# An antibody Fv against Fusobacterium GroES

Let's begin with a phenylalanine. It sits in a loop of the co-chaperonin GroES from *Fusobacterium nucleatum* subsp. *polymorphum*, and both chains of our antibody Fv gather around it. Nothing here comes from an assay: every structure and every effect on binding is a model's prediction.

The target: MNIKPIGERVLLKPIKKEEKTKSGILLSSKSSNTDTKNEAEVVALGKGEKLEGIKVGDKVIFNKFSGNEIEDGDIKYLIVNADDILAVIE

The starting Fv: VH: EVQLVQSGAEVKKPGSSVKVSCKASGGTFSDSAISWVRQAPGQGLEWMGGIGVASGTANYAQKFQGRVTITADESTSTAYMELSSLRSEDTAVYYCARLDYDTDAIDSWGQGTLVTVSS VL: NFMLTQPHSVSESPGKTVTISCTRSSGSITDEDVYWYQQRPGSAPTTVIYRDDERPSGVPDRFSGSIDSSSNSASLTISGLKTEDEADYYCQSTLFFFSNLVFGGGTKLTVL

Co-folded model of the target and the binder:
Amino acid sequence: MNIKPIGERVLLKPIKKEEKTKSGILLSSKSSNTDTKNEAEVVALGKGEKLEGIKVGDKVIFNKFSGNEIEDGDIKYLIVNADDILAVIE
Amino acid sequence: EVQLVQSGAEVKKPGSSVKVSCKASGGTFSDSAISWVRQAPGQGLEWMGGIGVASGTANYAQKFQGRVTITADESTSTAYMELSSLRSEDTAVYYCARLDYDTDAIDSWGQGTLVTVSS
Amino acid sequence: NFMLTQPHSVSESPGKTVTISCTRSSGSITDEDVYWYQQRPGSAPTTVIYRDDERPSGVPDRFSGSIDSSSNSASLTISGLKTEDEADYYCQSTLFFFSNLVFGGGTKLTVL
Repeated sequence: MNIKPIGERVLLKPIKKEEKTKSGILLSSKSSNTDTKNEAEVVALGKGEKLEGIKVGDKVIFNKFSGNEIEDGDIKYLIVNADDILAVIE
Repeated sequence: EVQLVQSGAEVKKPGSSVKVSCKASGGTFSDSAISWVRQAPGQGLEWMGGIGVASGTANYAQKFQGRVTITADESTSTAYMELSSLRSEDTAVYYCARLDYDTDAIDSWGQGTLVTVSS
Repeated sequence: NFMLTQPHSVSESPGKTVTISCTRSSGSITDEDVYWYQQRPGSAPTTVIYRDDERPSGVPDRFSGSIDSSSNSASLTISGLKTEDEADYYCQSTLFFFSNLVFGGGTKLTVL
């Protein structure tokens, strides 16, 4: 399935990452895969001026109390309005 | 400390609709999500849906899709849940619950609103 | 989607320790955080554990949460049981952010 956002919307794939201490030591099991629930990769873009500066493949910070879930097989995506993207991580 | 105060108990006929309010005080309303959870007599907790207040985005449990509408009004710090086409099995206590942005935890529950659906 | 399965009831004497299990039916228990709620008769639930093992302010440290990946379950442990702990207890996880909250069926704790 190929999902293309309409208007000033963005298709996101949430990012899970291992939690580490500042010394690099891996923290065990405890919520480590869910600690950064507000980061995602941009998978697809709609159109509009609010999307300037956002590109497919970008890592973004978004409002985690936003967006609608879209499932494609075992993969879960979010479709969010551009207003709910807070920052691009460079 | 956040408090959630819900509207009063209601008695409804089958086929009608009910709209329950949930007013927040204390804490920041706009940063939160409001979730709606119901509990039939003698039964467990059942999630109905929720709304991200700042985004205005609502999500619904599939069981209630098409019958439930959840909204929020930032100017009055009030969330609403409306359930239509009521049936006797919709008799339950309806709770609102506030999710904290930083912790994802429910940090406050409303007192509950009893909705009785009877002919 | 997945289900969270809890025992229907548990009982134990004052001063003892009880553990309430919460088993996830599909996917991993570690995929999302687990939360625990206490509900006394006639009252709204209150949160006793969030993010697997953290306690809100005001919740005694005799309440603890844990995760067991090998059994795909979470547990709520209450040590030093008091009669006031008699309540229904629910685990909860989230399928995806603030959407699709999944509650366990609940466990009635009796303190005798």

H: and L: mark the heavy and light chains, each numbered sequentially rather than by an antibody scheme. Unprefixed residues belong to the target.

Our phenylalanine is Phe65, surrounded by H:Ala33, H:Leu99, H:Tyr101 and L:Phe98. CDR-H2 follows its loop as far as Asn68. Nearby, L:Phe96 and L:Phe97 cover Pro14 and Leu78, while binder aspartates meet Lys30, Lys37 and Lys64. We compare each variant with the working design, the best so far, which is initially this Fv.

## Around the Phe65 loop

L:F97R, in CDR-L3, leaves predicted binding about the same. The phenylalanine touches Pro14, Lys37, Phe62 and Leu78; arginine keeps Phe62 and Leu78 and hydrogen-bonds to the backbone of Lys64 and Ser66. But the pose shifts and H:Asn59 loses its bonds to Gly67 and Asn68, so gains and losses may cancel.

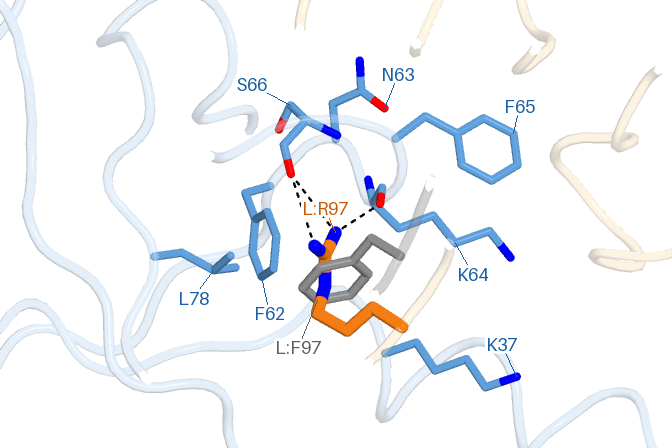
L:F97R near Phe62, Lys64, Ser66 and Leu78, with the old side chain gray, the new one orange and target residues blue. In every panel, a dashed line is a polar contact in that particular model; the description keeps to bonds found in a majority of the models.

H:S55L, in CDR-H2, is a far poorer predicted binder. Serine lies against Ser66 and hydrogen-bonds to the Phe65 backbone. Leucine has no hydroxyl and may be too bulky here, though the variant yields no reliable pose in which to check that.

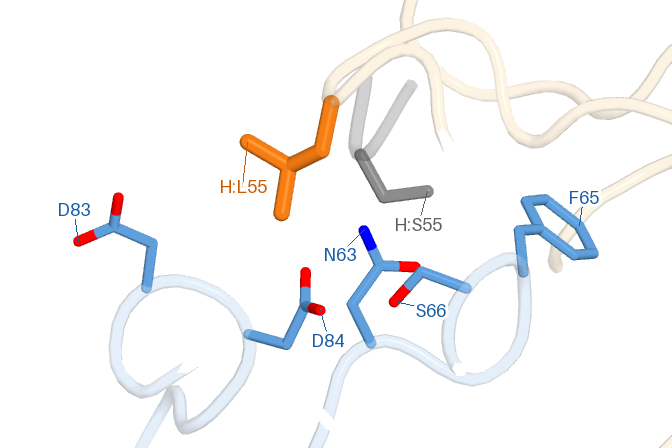
H:S55L with target residues Asn63, Phe65 and Ser66.

The combination H:A33V/H:Y101Q/L:F96I/L:N100K is predicted to bind far more weakly. In a different pose, H:Val33 still meets Phe65, while H:Gln101 keeps the backbone bond to Lys64 but loses the tyrosine's packing against Lys64 and Phe65. L:Ile96 leaves the Pro14 and Leu78 patch for Lys37 and Phe65, and L:Lys100 turns a faint contact with Glu69 into a salt bridge. Losing the aromatic rings is a plausible cause, but we cannot blame any one change.

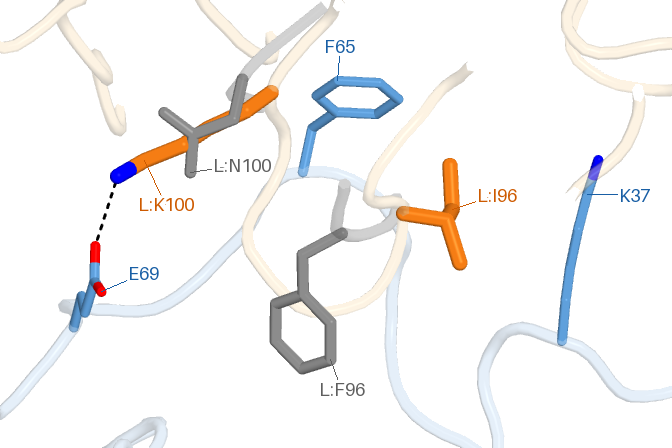
L:F96I/L:N100K near Lys37, Phe65 and Glu69, with the old binder laid onto the new pose.

## The light chain and the target's lysines

With L:D33H, in CDR-L1, predicted binding hardly moves. The salt bridge to Lys37 goes, and histidine only grazes Lys22 and Asp35. The bridge seems dispensable, perhaps because H:Asp104 also pairs with Lys37.

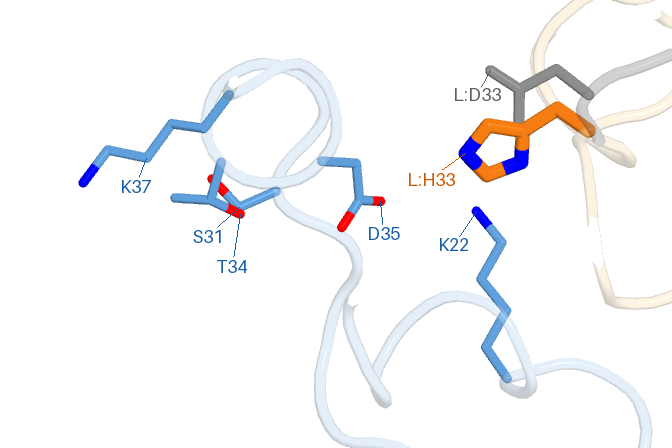
L:D33H with Lys22, Asp35 and Lys37.

L:D33Y/L:T94N/L:L95K/L:F97L is a comparable predicted binder. L:Tyr33 trades the salt bridge for packing against Leu26 and Lys37, and L:Glu32 takes up the charge pairing as the pose shifts. L:Asn94, like the threonine, has no lasting contact. L:Lys95 forms a salt bridge with Glu69, which leucine only brushes, while L:Leu97 retains just Leu78. New charge pairs may offset the thinner packing in CDR-L3.

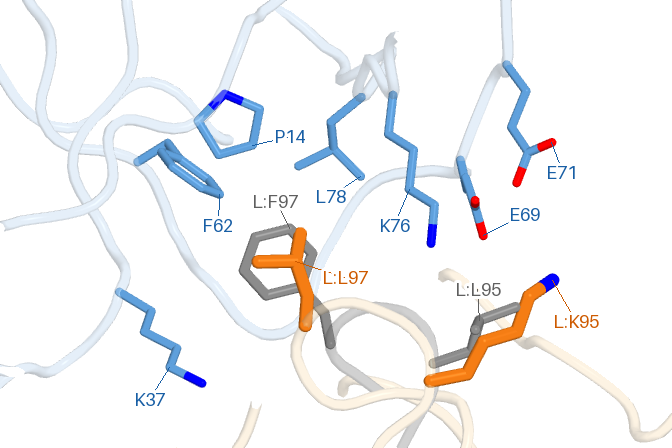
L:F97L/L:L95K with Pro14, Phe62, Glu69 and Leu78.

L:F98H makes little difference to predicted affinity. Phenylalanine rests against Phe65 and Ser66; histidine, in a shifted pose, meets Lys37, Lys64 and Phe65. A smaller, more polar ring can apparently still partner Phe65, possibly helped by new backbone bonds from CDR-L1 to Lys30.

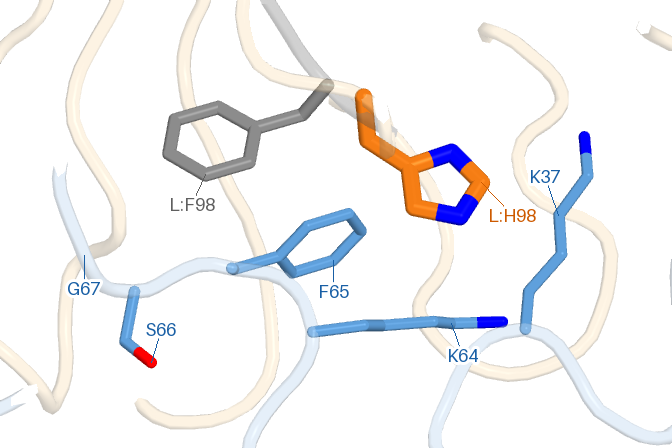
L:F98H beside Lys37, Lys64, Phe65 and Ser66.

Now take H:L99I/L:D33Y/L:F97T/L:F98W, which is predicted to bind about as tightly as the working design. H:Ile99 stays on Phe65, and L:Tyr33 exchanges the salt bridge for packing along Lys30, Ser31 and Lys37, with a bond to the Ser31 backbone. L:Trp98 keeps Phe65 and Ser66 and adds a hydrogen bond to the Lys64 backbone. L:Thr97, however, holds only Lys37, and CDR-H2 loses bonds to Gly67 and Asn68, which could mask any gain.

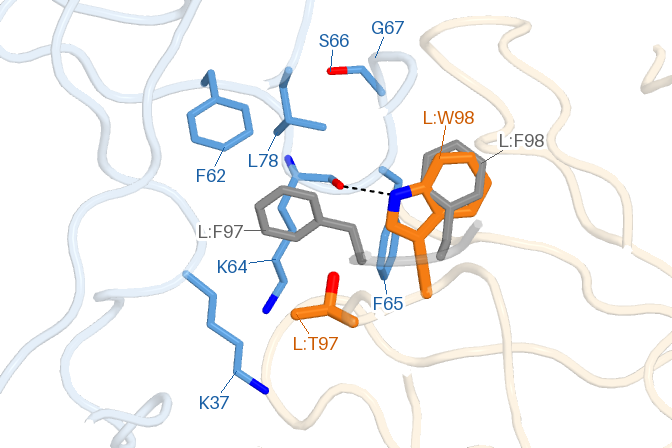
L:F98W/L:F97T with Lys37, Lys64, Phe65 and Ser66.

L:D31N is neutral for predicted binding. Aspartate skims Lys16, and asparagine skims Lys17 and Glu19. At this rim of the interface, the charge seems to matter little. Our working design is still the starting Fv.

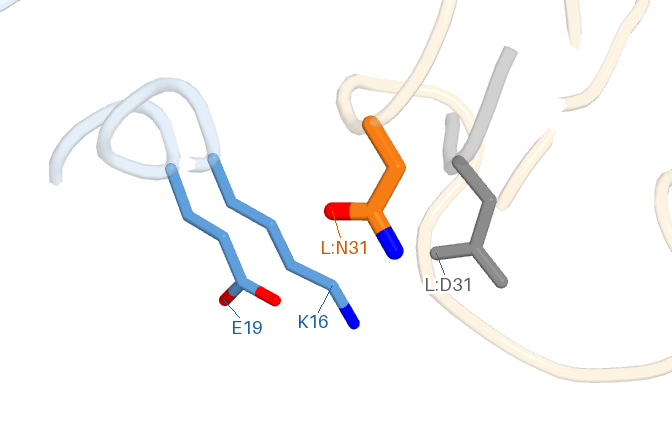
L:D31N near Lys16 and Glu19.

## Where CDR-L3 and CDR-H3 meet

H:D31N/L:P56M/L:L95Q/L:F98W is a better predicted binder and becomes the working design. H:Asn31 only brushes Phe65, as the aspartate does, and neither L:Pro56 nor L:Met56 makes lasting contact. L:Gln95 replaces glancing contacts with a bond from its backbone to Lys76. L:Trp98 preserves the packing against Phe65 and Ser66 and bonds to the Lys64 backbone; its indole offers an NH donor that phenylalanine lacks. These bonds are a reasonable explanation, but no change is isolated, and the earlier combination containing tryptophan shows no gain.

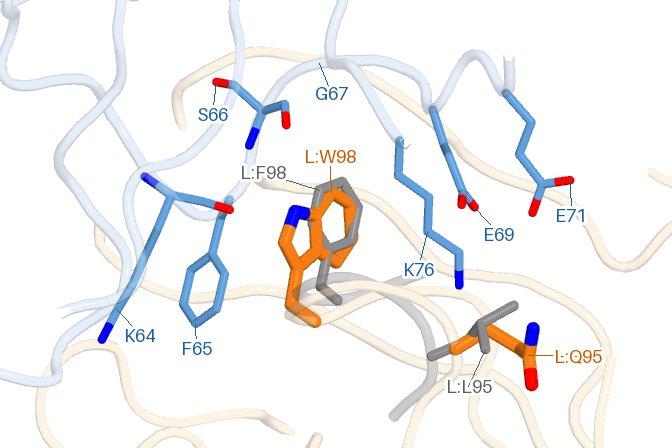
L:F98W/L:L95Q with Lys64, Phe65, Ser66 and Lys76.

On this background, H:L99R in CDR-H3 leaves predicted affinity level, so leucine stays. Leucine sits against Phe65, whereas arginine scarcely reaches it. The light chain gains contacts with Lys30 while CDR-H2 loses some along Ser66 to Asn68, which looks like an even trade.

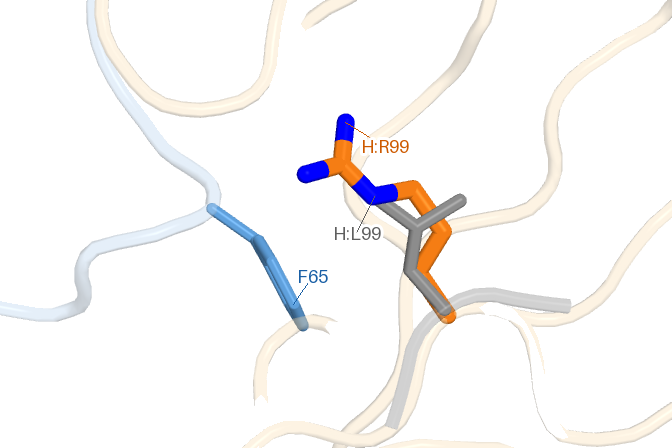
H:L99R beside Phe65.

L:F96W is neither a better nor a poorer predicted binder. Both rings cover Pro14, Glu69, Lys76 and Leu78. The larger one finds no new partner, suggesting that phenylalanine already covers this patch adequately.

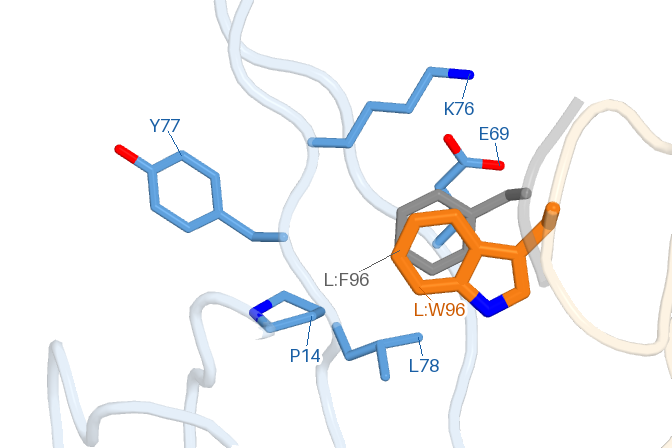
L:F96W with Pro14, Glu69, Lys76 and Leu78.

## The light chain's polar rim

In CDR-L2, L:E54N has no clear effect on predicted binding. A salt bridge with Lys30 gives way to a hydrogen bond with Asn33. At an edge where water probably competes for both, one polar contact may serve as well as another.

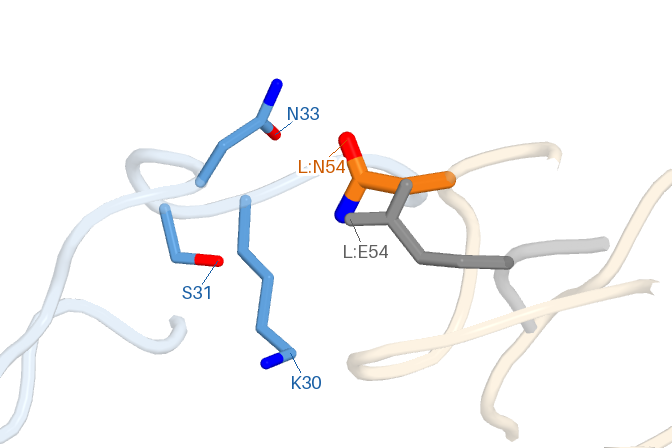
L:E54N near Lys30, Ser31 and Asn33.

H:L99I/L:D31S/L:E32N/L:F97T roughly matches the working design in predicted affinity and is not kept. H:Ile99 maintains contact with Phe65. L:Ser31 loses a backbone bond to Lys16 and L:Asn32 a salt bridge to Lys37, leaving both just grazing Lys16. L:Thr97 keeps Lys37 but gives up Pro14. New light-chain bonds to Ser29 and Lys30 may compensate.

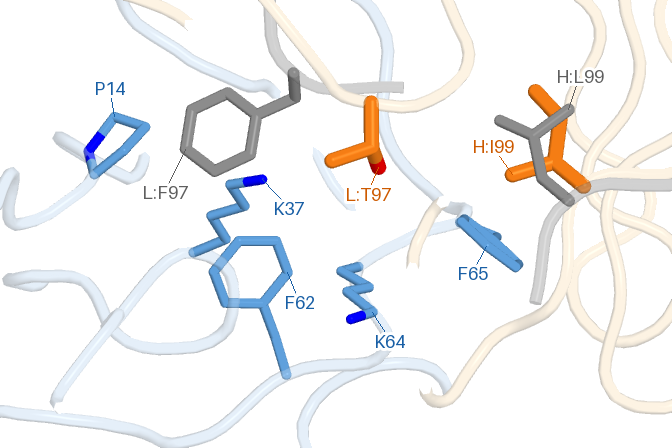
L:F97T/H:L99I with Pro14, Lys37 and Phe65.

## The walls around Phe65

L:T94S is predicted to bind slightly more tightly, and we carry it forward. Neither side chain makes a stable contact with the target. Yet L:Phe97 leaves Pro14 and gains Lys64 and Phe65, while L:Phe96 lets go of Lys76. Removing a methyl group may let CDR-L3 settle differently, an indirect effect we can only infer.

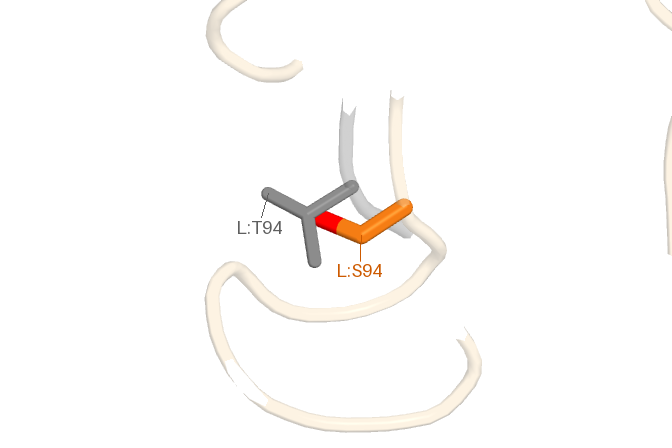
L:T94S, with no target residue close enough to draw.

With that serine in place, H:L99R gives a better predicted binder and joins the working design. Arginine now lies against Phe65 as leucine does, so the contacts alone don't explain the gain. A cation–π interaction is possible. Because the same change is neutral alongside L:Thr94, any such benefit seems to depend on how CDR-L3 is arranged.

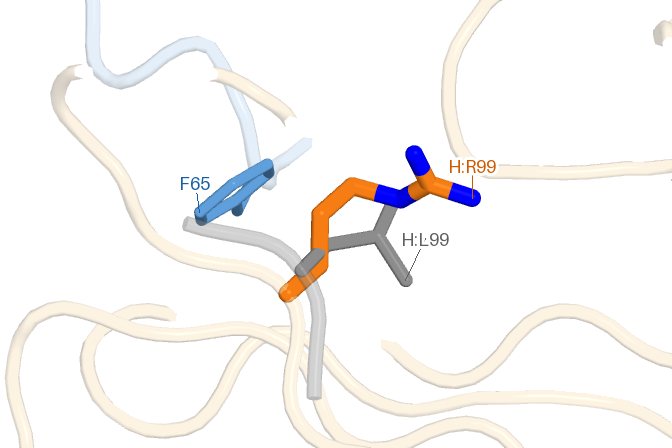
H:L99R and the target's Phe65.

Back in CDR-H2, H:T57N is predicted to bind about as well, and threonine stays. Both residues lie along Ser66 and Gly67, and asparagine adds a hydrogen bond to the Gly67 backbone. Elsewhere, H:Asp104 loses its salt bridge to Lys37, and L:Arg51 approaches the like charges of Lys30 and Lys64, perhaps cancelling the benefit.

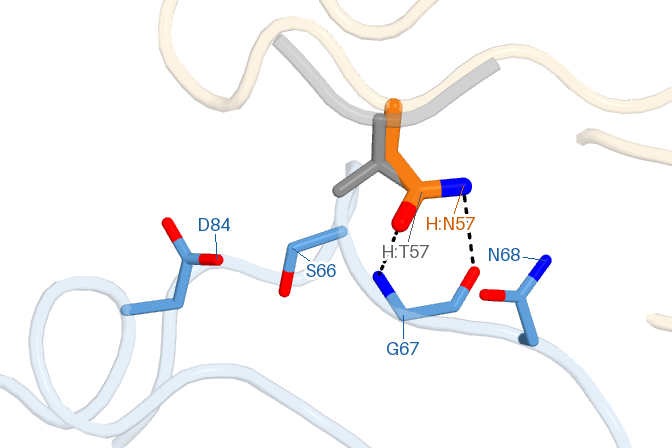
H:T57N beside Ser66, Gly67 and Asn68.

## The interface as a whole

The best design carries H:D31N/H:L99R and L:P56M/L:T94S/L:L95Q/L:F98W. It is a far better predicted binder than the start, and its interface is modelled with confidence.

Its sequence: VH: EVQLVQSGAEVKKPGSSVKVSCKASGGTFSNSAISWVRQAPGQGLEWMGGIGVASGTANYAQKFQGRVTITADESTSTAYMELSSLRSEDTAVYYCARRDYDTDAIDSWGQGTLVTVSS VL: NFMLTQPHSVSESPGKTVTISCTRSSGSITDEDVYWYQQRPGSAPTTVIYRDDERMSGVPDRFSGSIDSSSNSASLTISGLKTEDEADYYCQSSQFFWSNLVFGGGTKLTVL

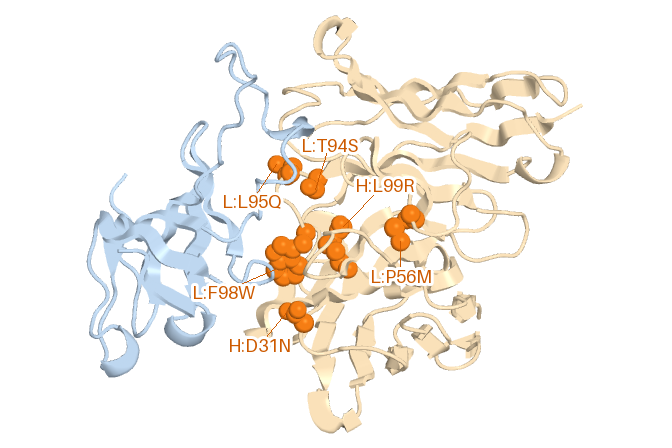
The whole complex, with the target pale blue, the binder pale orange and side chains that differ from the start as orange spheres.

So what does this target want? The predictions favor enclosing Phe65, with small H:Ala33, aromatic H:Tyr101, L:Phe97 and L:Trp98, and H:Arg99 when L:Ser94 accompanies it. They also favor hydrogen bonds along that loop: H:Tyr101 and L:Trp98 to Lys64, small, polar H:Ser55 to Phe65, and H:Asn59 to Gly67 and Asn68. Beside this core, they favor an aromatic ring such as L:Phe96 over Pro14 and Leu78, with the L:Gln95 backbone reaching Lys76 and acidic H:Asp104 pairing with Lys37 and Lys64.

The light chain's acidic rim and L:Phe97 tolerate varied replacements, and an extra polar contact often brings no predicted gain. What the predictions argue against is a bulky hydrophobe in place of H:Ser55 and, less certainly because other changes accompany it, removing the rings of H:Tyr101 and L:Phe96 together.